The surface that this nanobody covers on its target, a CDP-alcohol phosphatidyltransferase from Eggerthellales, is assembled from distant parts of the chain. A loop near the N terminus and the helix that follows it form one side, and a short helical segment running into a strand near the C terminus forms the other.

The target sequence, which may be one domain of the protein, is MGRQSDEALKLADIDELIHYLMQNHSAYMQWSEVTYYLTDANDIYWRAQNTNELNEKGHFVDCSELIASIREFVDLPFMEGNRSIRDVFDEATFYASVKIDGQGTPVPVI

The starting nanobody is DVQLQESGGGLVQAGGSLRLSCAASGSIDDLVRMGWWRQAPGKEREFVARINFRGSIKLADSVKGRFTISIDSAENTLALQMNRLKPEDTAVYYCFAVKNGEYWGQGTQVTVSS

Folding the sequences together gives this model.
């Protein structure tokens, strides 16, 4: 399992986020003092997990339904105030999911 | 950390103009995006305008054609030019920025009298 990168991703708009997720399969989104883990499940479905909550196995708790379309996923209203990723994009900060390689360098989790 | 300080608020007649400024403590070139939100008494904070690191601008429908957002790199400030002001533009205006988190100024009052 990866961790949140130190530097924020520079994503100009929602389309760049979509492209990033299709290429990298995950990202962290920080909004309203909550950090969400945005990720695919089995390369089939997308979901958001609340990183402030762990289940009994120590994994992040799902806070959205699973959805196959990335474009529908970014419009899914799973956050406070019935808000979607698209609705909060301009307020949010995004980070890569990284792991430390054998040389101690952060690299994307793919 | 990014510290933001708004200025330029005040009282203005309907149809008038006002220019808000937001000074940032670090280089604006390091930010992902900057912008303005506003909050009227008894209402939720609402989006007004933002400019991102590629220079792309987004404006709320209610202010399109009347408000202009810009960055002055030499002064390291964000500006909001507000023209043809209406009483419904009355609010506290907050500067915001995104870098490694979201940062907000303390707000500046804009009051538009009829």
């Amino acid at each position: 399992m990866g961790r949140q990168s130190d530097e924020a991703l520079k994503l100009a708009d929602i389309d760049e986020l979509i492209h990033y997720l299709m290429q990298n399969h995950s990202a962290y989104m920080q909004w309203s003092e909550v950090t969400y883990y945005l990720t695919d499940a089995n390369d089939i479905y997308w979901r958001a997990q609340n990183t402030n909550e762990l289940n009994e196995k120590g994994h992040f708790v799902d806070c959205s339904e699973l959805i196959a379309s990335i474009r529908e996923f970014v419009d899914l209203p799973f956050m406070e105030g019935n808000r979607s990723i698209r609705d909060v994009f301009d307020e949010a900060t995004f980070y890569a999911s990284v792991k430390i390689d054998g040389q101690g360098t952060p690299v994307p989790v793919i | 950390d990014v510290q933001l300080q708004e200025s330029g608020g005040g009282l203005v007649q309907a149809g008038g103009s006002l220019r808000l400024s937001c000074a940032a403590s670090g280089s604006i070139d390091d930010l992902v995006r900057m912008g303005w939100w506003r909050q009227a008494p008894g209402k939720e904070r609402e989006f007004v305008a933002r400019i991102n690191f590629r220079g792309s601008i987004k404006l709320a429908d209610s202010v399109k054609g009347r408000f202009t957002i810009s960055i002055d790199s030499a002064e390291n400030t964000l500006a909001l030019q507000m023209n043809r002001l209406k009483p419904e533009d009355t609010a506290v205006y907050y500067c915001f920025a995104v870098k490694n988190g979201e940062y907000w100024g303390q707000g500046t009052q804009v009051t538009v009298s009829s």

Residues are numbered sequentially along each chain, not by an antibody scheme. All structures here are models, and whether a replacement strengthens, weakens or maintains binding is decided by computation, not measurement.

The first variant carries K99H in CDR3, where the lysine only grazes target A8 and T93. Its predicted affinity falls below that of the starting design. No reliable bound pose emerges, and the lysine's faint contacts do not explain why a shorter, mostly neutral ring should fare worse.

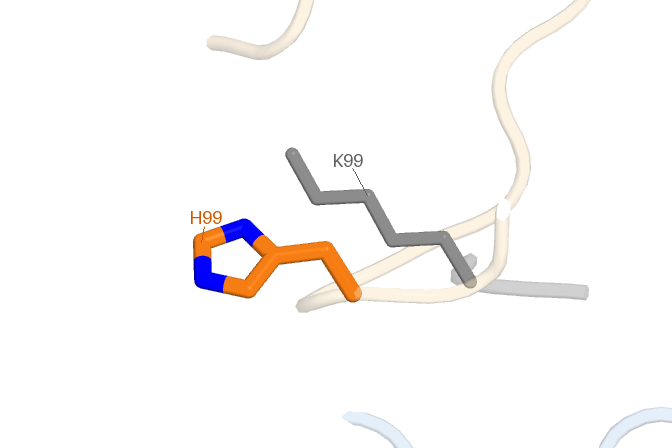
The K99H site has no target residue near enough to draw; in the close-ups, old side chains are gray, new ones orange and target residues blue. The close-ups each come from a single predicted structure, whose polar contacts are dashed; the description keeps to bonds found in a majority of the models.

In CDR1, D30Y replaces an aspartate that lightly brushes target K10. The replacement appears to impair predicted binding severely, and the model cannot place the nanobody with confidence. A negative charge near the lysine may matter more than the light contact suggests, or the site may not accommodate a large ring.

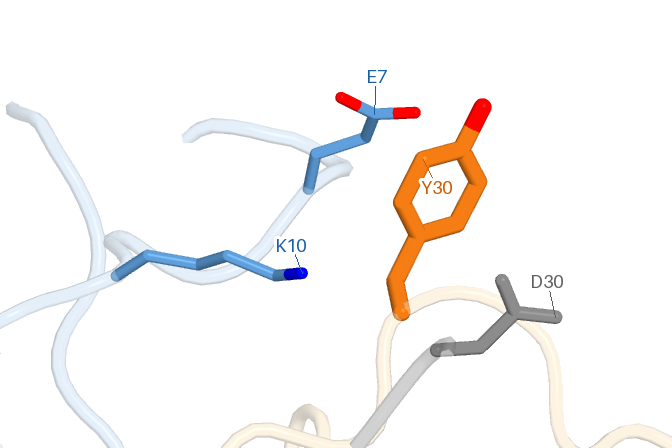
D30Y is laid onto the earlier design's pose, with target E7 and K10.

The next variant combines F53W in CDR2 with N100S in CDR3. F53 lies against target K10, L11 and A12, while N100 hydrogen-bonds to the backbone of target A8. Computed against the starting design, the outcome is strongly negative for binding. The pose becomes uncertain. Both replacements could disturb the hold on the N-terminal loop, but this variant cannot separate their effects.

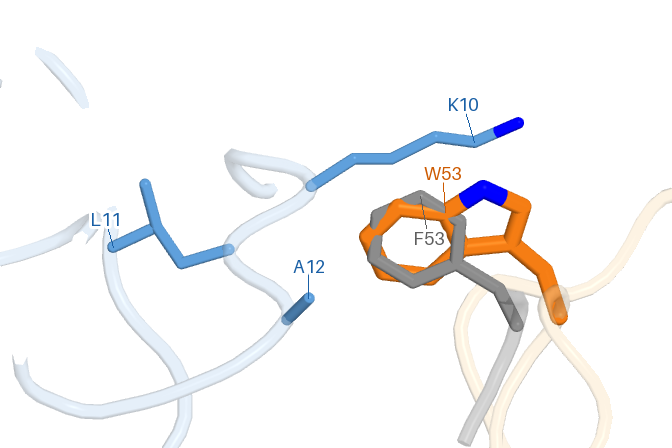
F53W is shown with target K10, L11 and A12.

S56E places a glutamate at a CDR2 position where serine makes no lasting contact with the target. Predicted affinity rises, and the variant becomes the best design so far. E56 sits close to target D13, a pairing of like charges that would ordinarily be unfavorable, while binder F96 gains packing against target E91. The benefit may come from a small adjustment across the interface, since the glutamate's own surroundings do not account for it.

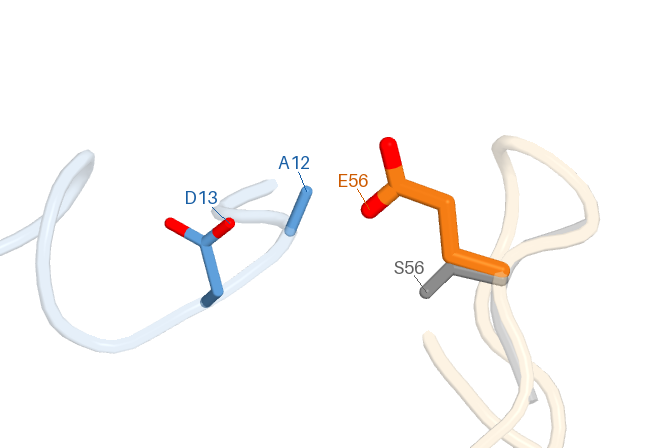
S56E is shown with target A12 and D13.

With E56 carried forward, G101S adds a side chain to a CDR3 glycine that, in this design, just reaches target T93 and Y95. It appears to weaken modelled binding and is not kept. The serine makes the same marginal contacts. Glycine can adopt backbone angles that are costly for other residues, so the loss may lie in the shape of the loop.

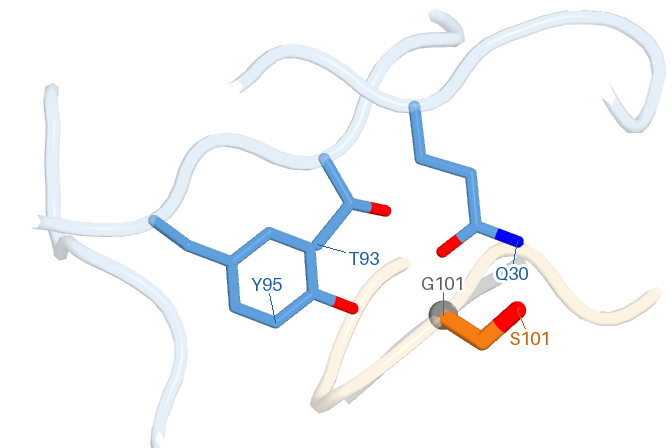
G101S is shown with target Q30, T93 and Y95.

V32M and F53I together alter binder residues that meet the N-terminal loop. V32, in CDR1, rests on target K10, and F53 covers target K10 through A12. Relative to the best design so far, the computed outcome is heavily unfavorable. No dependable pose is found. Isoleucine lacks the broad face of an aromatic ring, and methionine is longer and more flexible than valine, so either could spoil the fit.

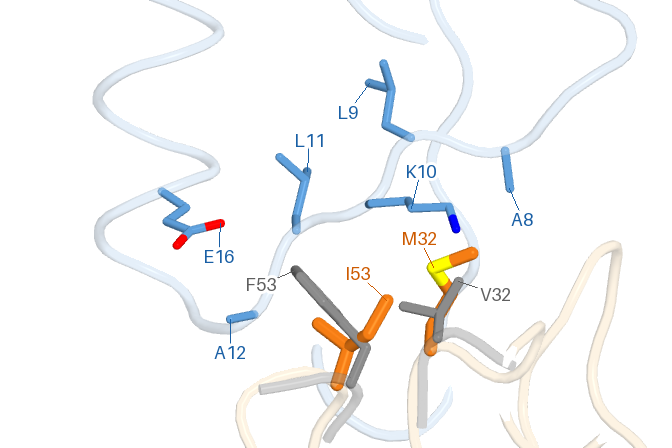
F53I and V32M are shown with target A8, L9, K10, L11, A12 and E16.

R54F exchanges a CDR2 arginine that packs against target A12 and forms a salt bridge with target E16. The predicted affinity drops steeply, and the binding arrangement is left unresolved. Phenylalanine could in principle cover an alanine, but it offers nothing to a carboxylate, which suggests that the charge pair is an important part of this contact.

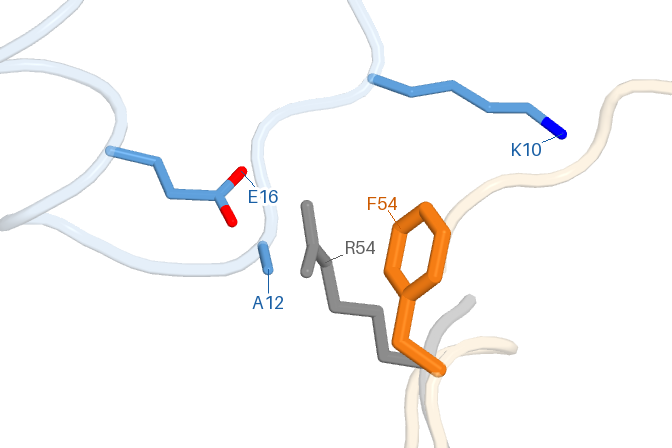
R54F is laid onto the earlier design's pose, with target K10, A12 and E16.

F53W now comes alone, enlarging the ring that lies across target K10, L11 and A12. It appears to reduce predicted binding. Tryptophan packs on the same residues, but its neighbors lose their hold: binder D29 gives up a backbone hydrogen bond to K10, and binder N52 loses both its packing on A12 and its hydrogen bond to that residue's backbone. The larger ring probably keeps the surrounding loops from seating closely.

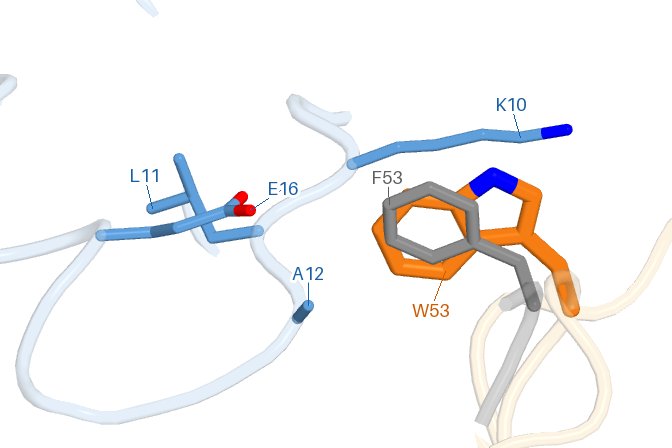
F53W is shown with target K10, L11, A12 and E16.

D30Y is tried again, this time in the design bearing E56, where the aspartate still has only a glancing contact with target K10. The computed comparison is strongly negative for binding, and once more there is no trustworthy pose. The same result in both backgrounds supports a real preference for aspartate over tyrosine, although it does not distinguish charge from size as the cause.

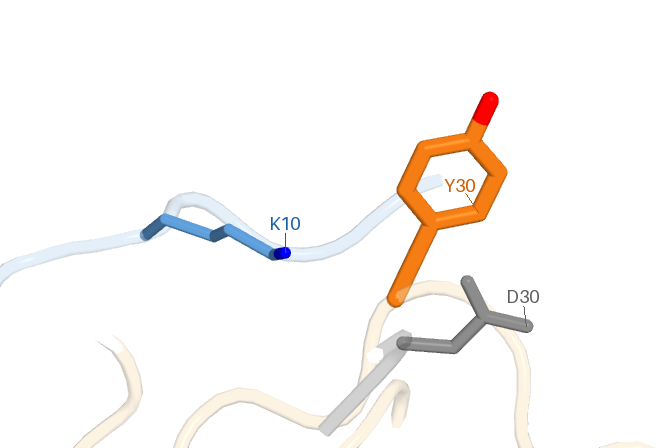
D30Y is laid onto the earlier design's pose, with target K10.

E102Q converts a CDR3 carboxylate to an amide of almost the same size. The glutamate makes only slight contact with target S32, E91 and T93. Predicted affinity goes up, making this the best design so far. Q102 hydrogen-bonds to the backbone of target Q30 and E91, and also to T93. An amide can donate hydrogen bonds to backbone carbonyls, as a carboxylate cannot, and removing a negative charge beside E91 probably helps as well.

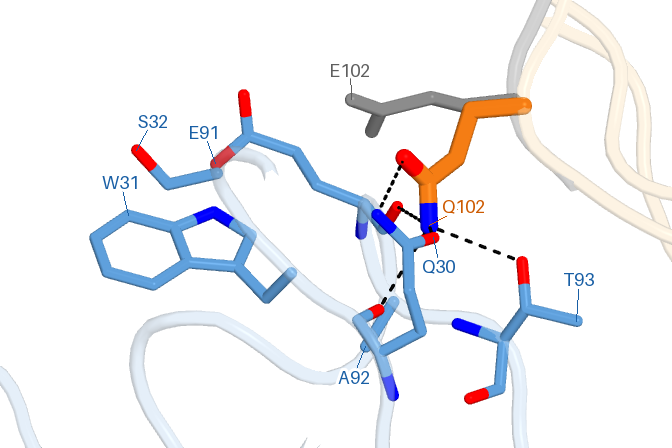
E102Q is shown with target Q30, W31, S32, E91, A92 and T93.

On the design carrying E56 and Q102, R50Y is paired with F53I, both in CDR2. R50 packs against target D90 and forms a salt bridge with it, while F53 lies on target K10 through A12. The pair appears to damage predicted binding badly, and no pose can be assigned with confidence. The variant removes a positive charge from one side of the interface and an aromatic ring from the other, and either loss might be responsible.

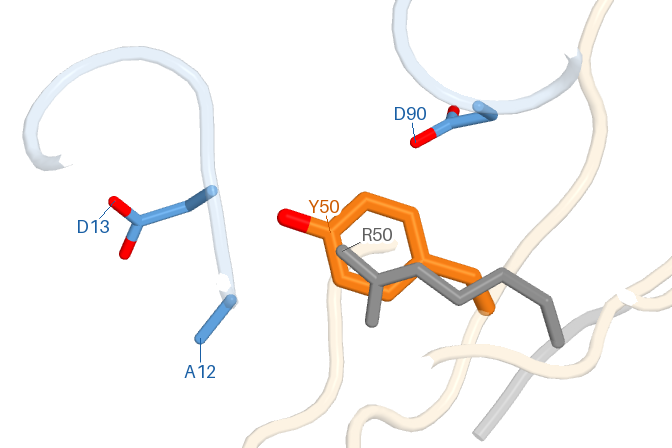
R50Y is shown with target A12, D13 and D90.

R50S changes only the arginine that pairs with target D90. Computed against the best design so far, the outcome is sharply negative for binding, with no convincing pose. Serine is too short to reproduce the packing and has no charge. The result points to a need for the arginine itself, and it fits the preceding variant, in which tyrosine supplied bulk without charge.

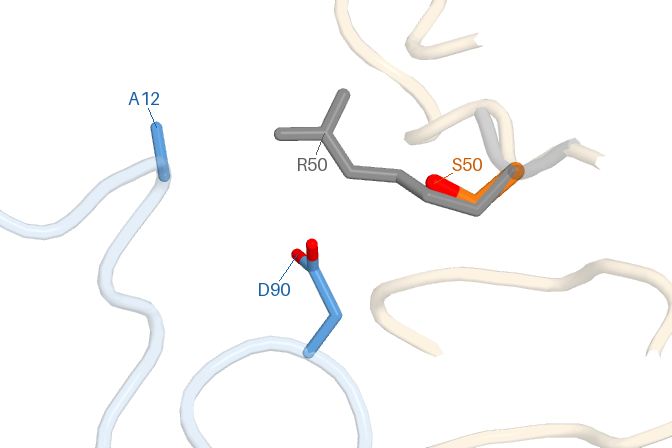
R50S is laid onto the earlier design's pose, with target A12 and D90.

G101S and Q102N alter adjacent CDR3 positions. The glycine skims target T93 and Y95, and the glutamine hydrogen-bonds to target T93 and the backbone of Q30 and E91. Predicted affinity declines. S101 only brushes Q30, T93 and Y95, while N102 retains the bonds to E91 and T93 but loses the one to Q30. Binder F96 also stops packing on E91. The shorter amide may lack the necessary reach, but G101S was unfavorable alone, so the cost of Q102N remains uncertain.

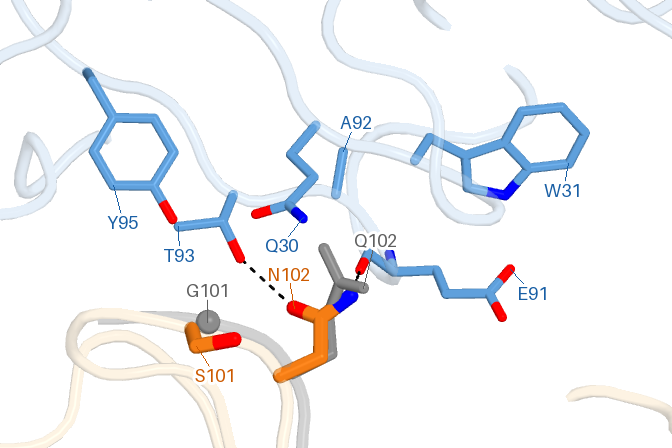
Q102N and G101S are shown with target Q30, W31, E91, A92, T93 and Y95.

R33K keeps a positive charge in CDR1, where the arginine packs on target D90 and hydrogen-bonds to the backbone of D90 and A92. The replacement appears to undermine modelled binding severely, leaving the pose in doubt. Charge alone therefore seems insufficient. Arginine's flat guanidinium group can donate hydrogen bonds to several carbonyls at once, in a geometry that lysine's amino group is unlikely to reproduce.

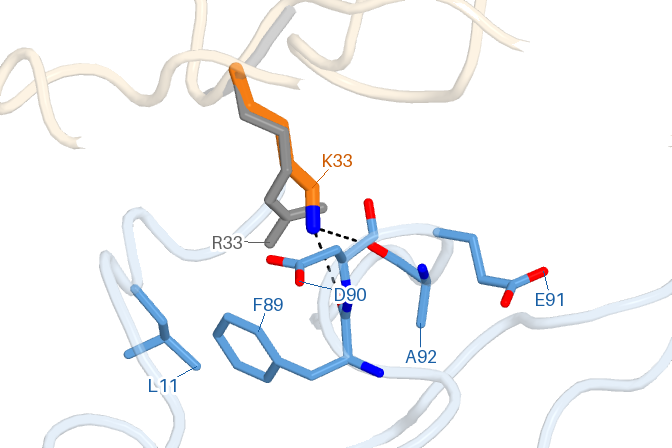
R33K is shown with target L11, F89, D90, E91 and A92.

V32I and M34I flank that arginine in CDR1. V32 rests against target K10, whereas M34 has no persistent contact with the target. The computed outcome is positive for binding, and both replacements enter the best design so far. I32 packs on A8 as well as K10, and I34 stays out of contact. The gain could arise from the added packing or from an internal effect on the loop, which this variant alone cannot distinguish.

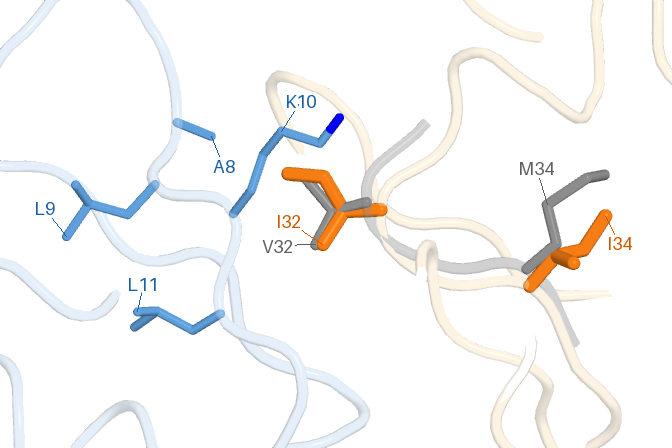
V32I and M34I are shown with target A8, L9, K10 and L11.

F96D replaces the phenylalanine at the base of CDR3 that packs against target E91. Predicted affinity falls by a wide margin. The aspartate makes no stable contact and the nanobody shifts on the target. Binder R33 loses its hydrogen bond to the backbone of target F89, and both R33 and framework W37 stop packing on D90. Losing the ring while bringing a negative charge toward an acidic patch probably unsettles this whole region.

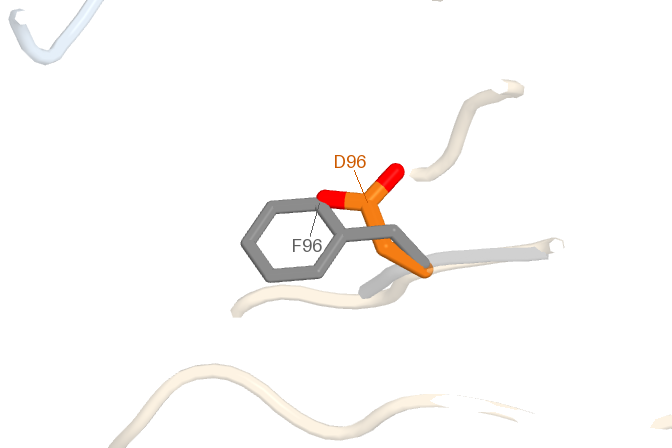
F96D is shown with the old binder laid onto the new pose and no target residue near enough to draw.

I32V restores valine where isoleucine packs against target A8 and K10, leaving I34 in place. It appears to have essentially no effect on predicted binding, and the best design so far keeps I32. Valine retains the contact with K10 and loses that with A8. The extra packing thus seems dispensable, and the earlier gain more likely comes from M34I, perhaps because this normally inward-facing position supports CDR1.

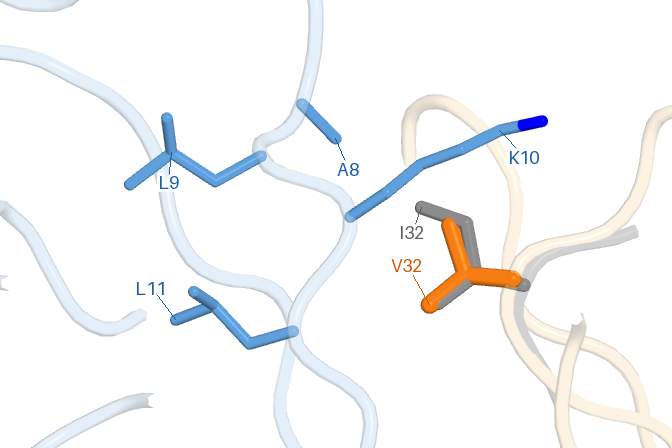
I32V is shown with target A8, L9, K10 and L11.

The best design overall carries V32I, M34I, S56E and E102Q. It is predicted to bind far better than the starting nanobody, and its interface is modelled with confidence. Its sequence is DVQLQESGGGLVQAGGSLRLSCAASGSIDDLIRIGWWRQAPGKEREFVARINFRGEIKLADSVKGRFTISIDSAENTLALQMNRLKPEDTAVYYCFAVKNGQYWGQGTQVTVSS

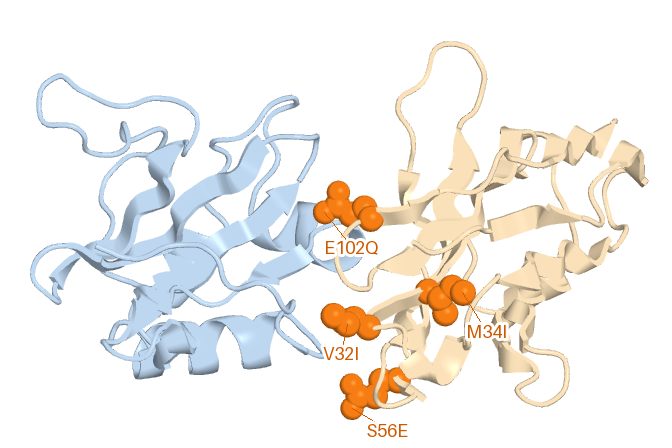
The whole final complex is shown with the target in pale blue, the binder in pale orange and the side chains that differ from the start as orange spheres.

The predictions favor a binder that meets the target's acidic D90 and E91 with basic and aromatic side chains. Binder R50 forms a salt bridge with D90, and R33 bonds to the backbone of target L11, F89, D90 and A92, linking the two sides of the site. Arginine is preferred at both positions, and even lysine is a poor substitute at 33. Binder F96 supplies a ring against E91, where aspartate is to be avoided. Binder W37 also packs on this patch, while K58 pairs with target D90 and E44 with target R83, although these positions are untested.

Along the N-terminal loop, the models favor phenylalanine at binder position 53, with tryptophan apparently too large to preserve the contacts of N52. They also favor arginine at 54 to reach target E16, and either valine or isoleucine at 32 against target K10. Beside the target's strands, glutamine at binder position 102 suits T93 and the backbone of Q30 better than glutamate does, and glycine is preferred to serine at 101.

Positions with little direct contact also count in the predictions. Glutamate at binder position 56 and probably isoleucine at 34 are favored, whereas tyrosine at 30 and histidine at 99 are best avoided. Overall, the modelled interface rewards small replacements around its central arginines and aromatic rings, with those residues left intact.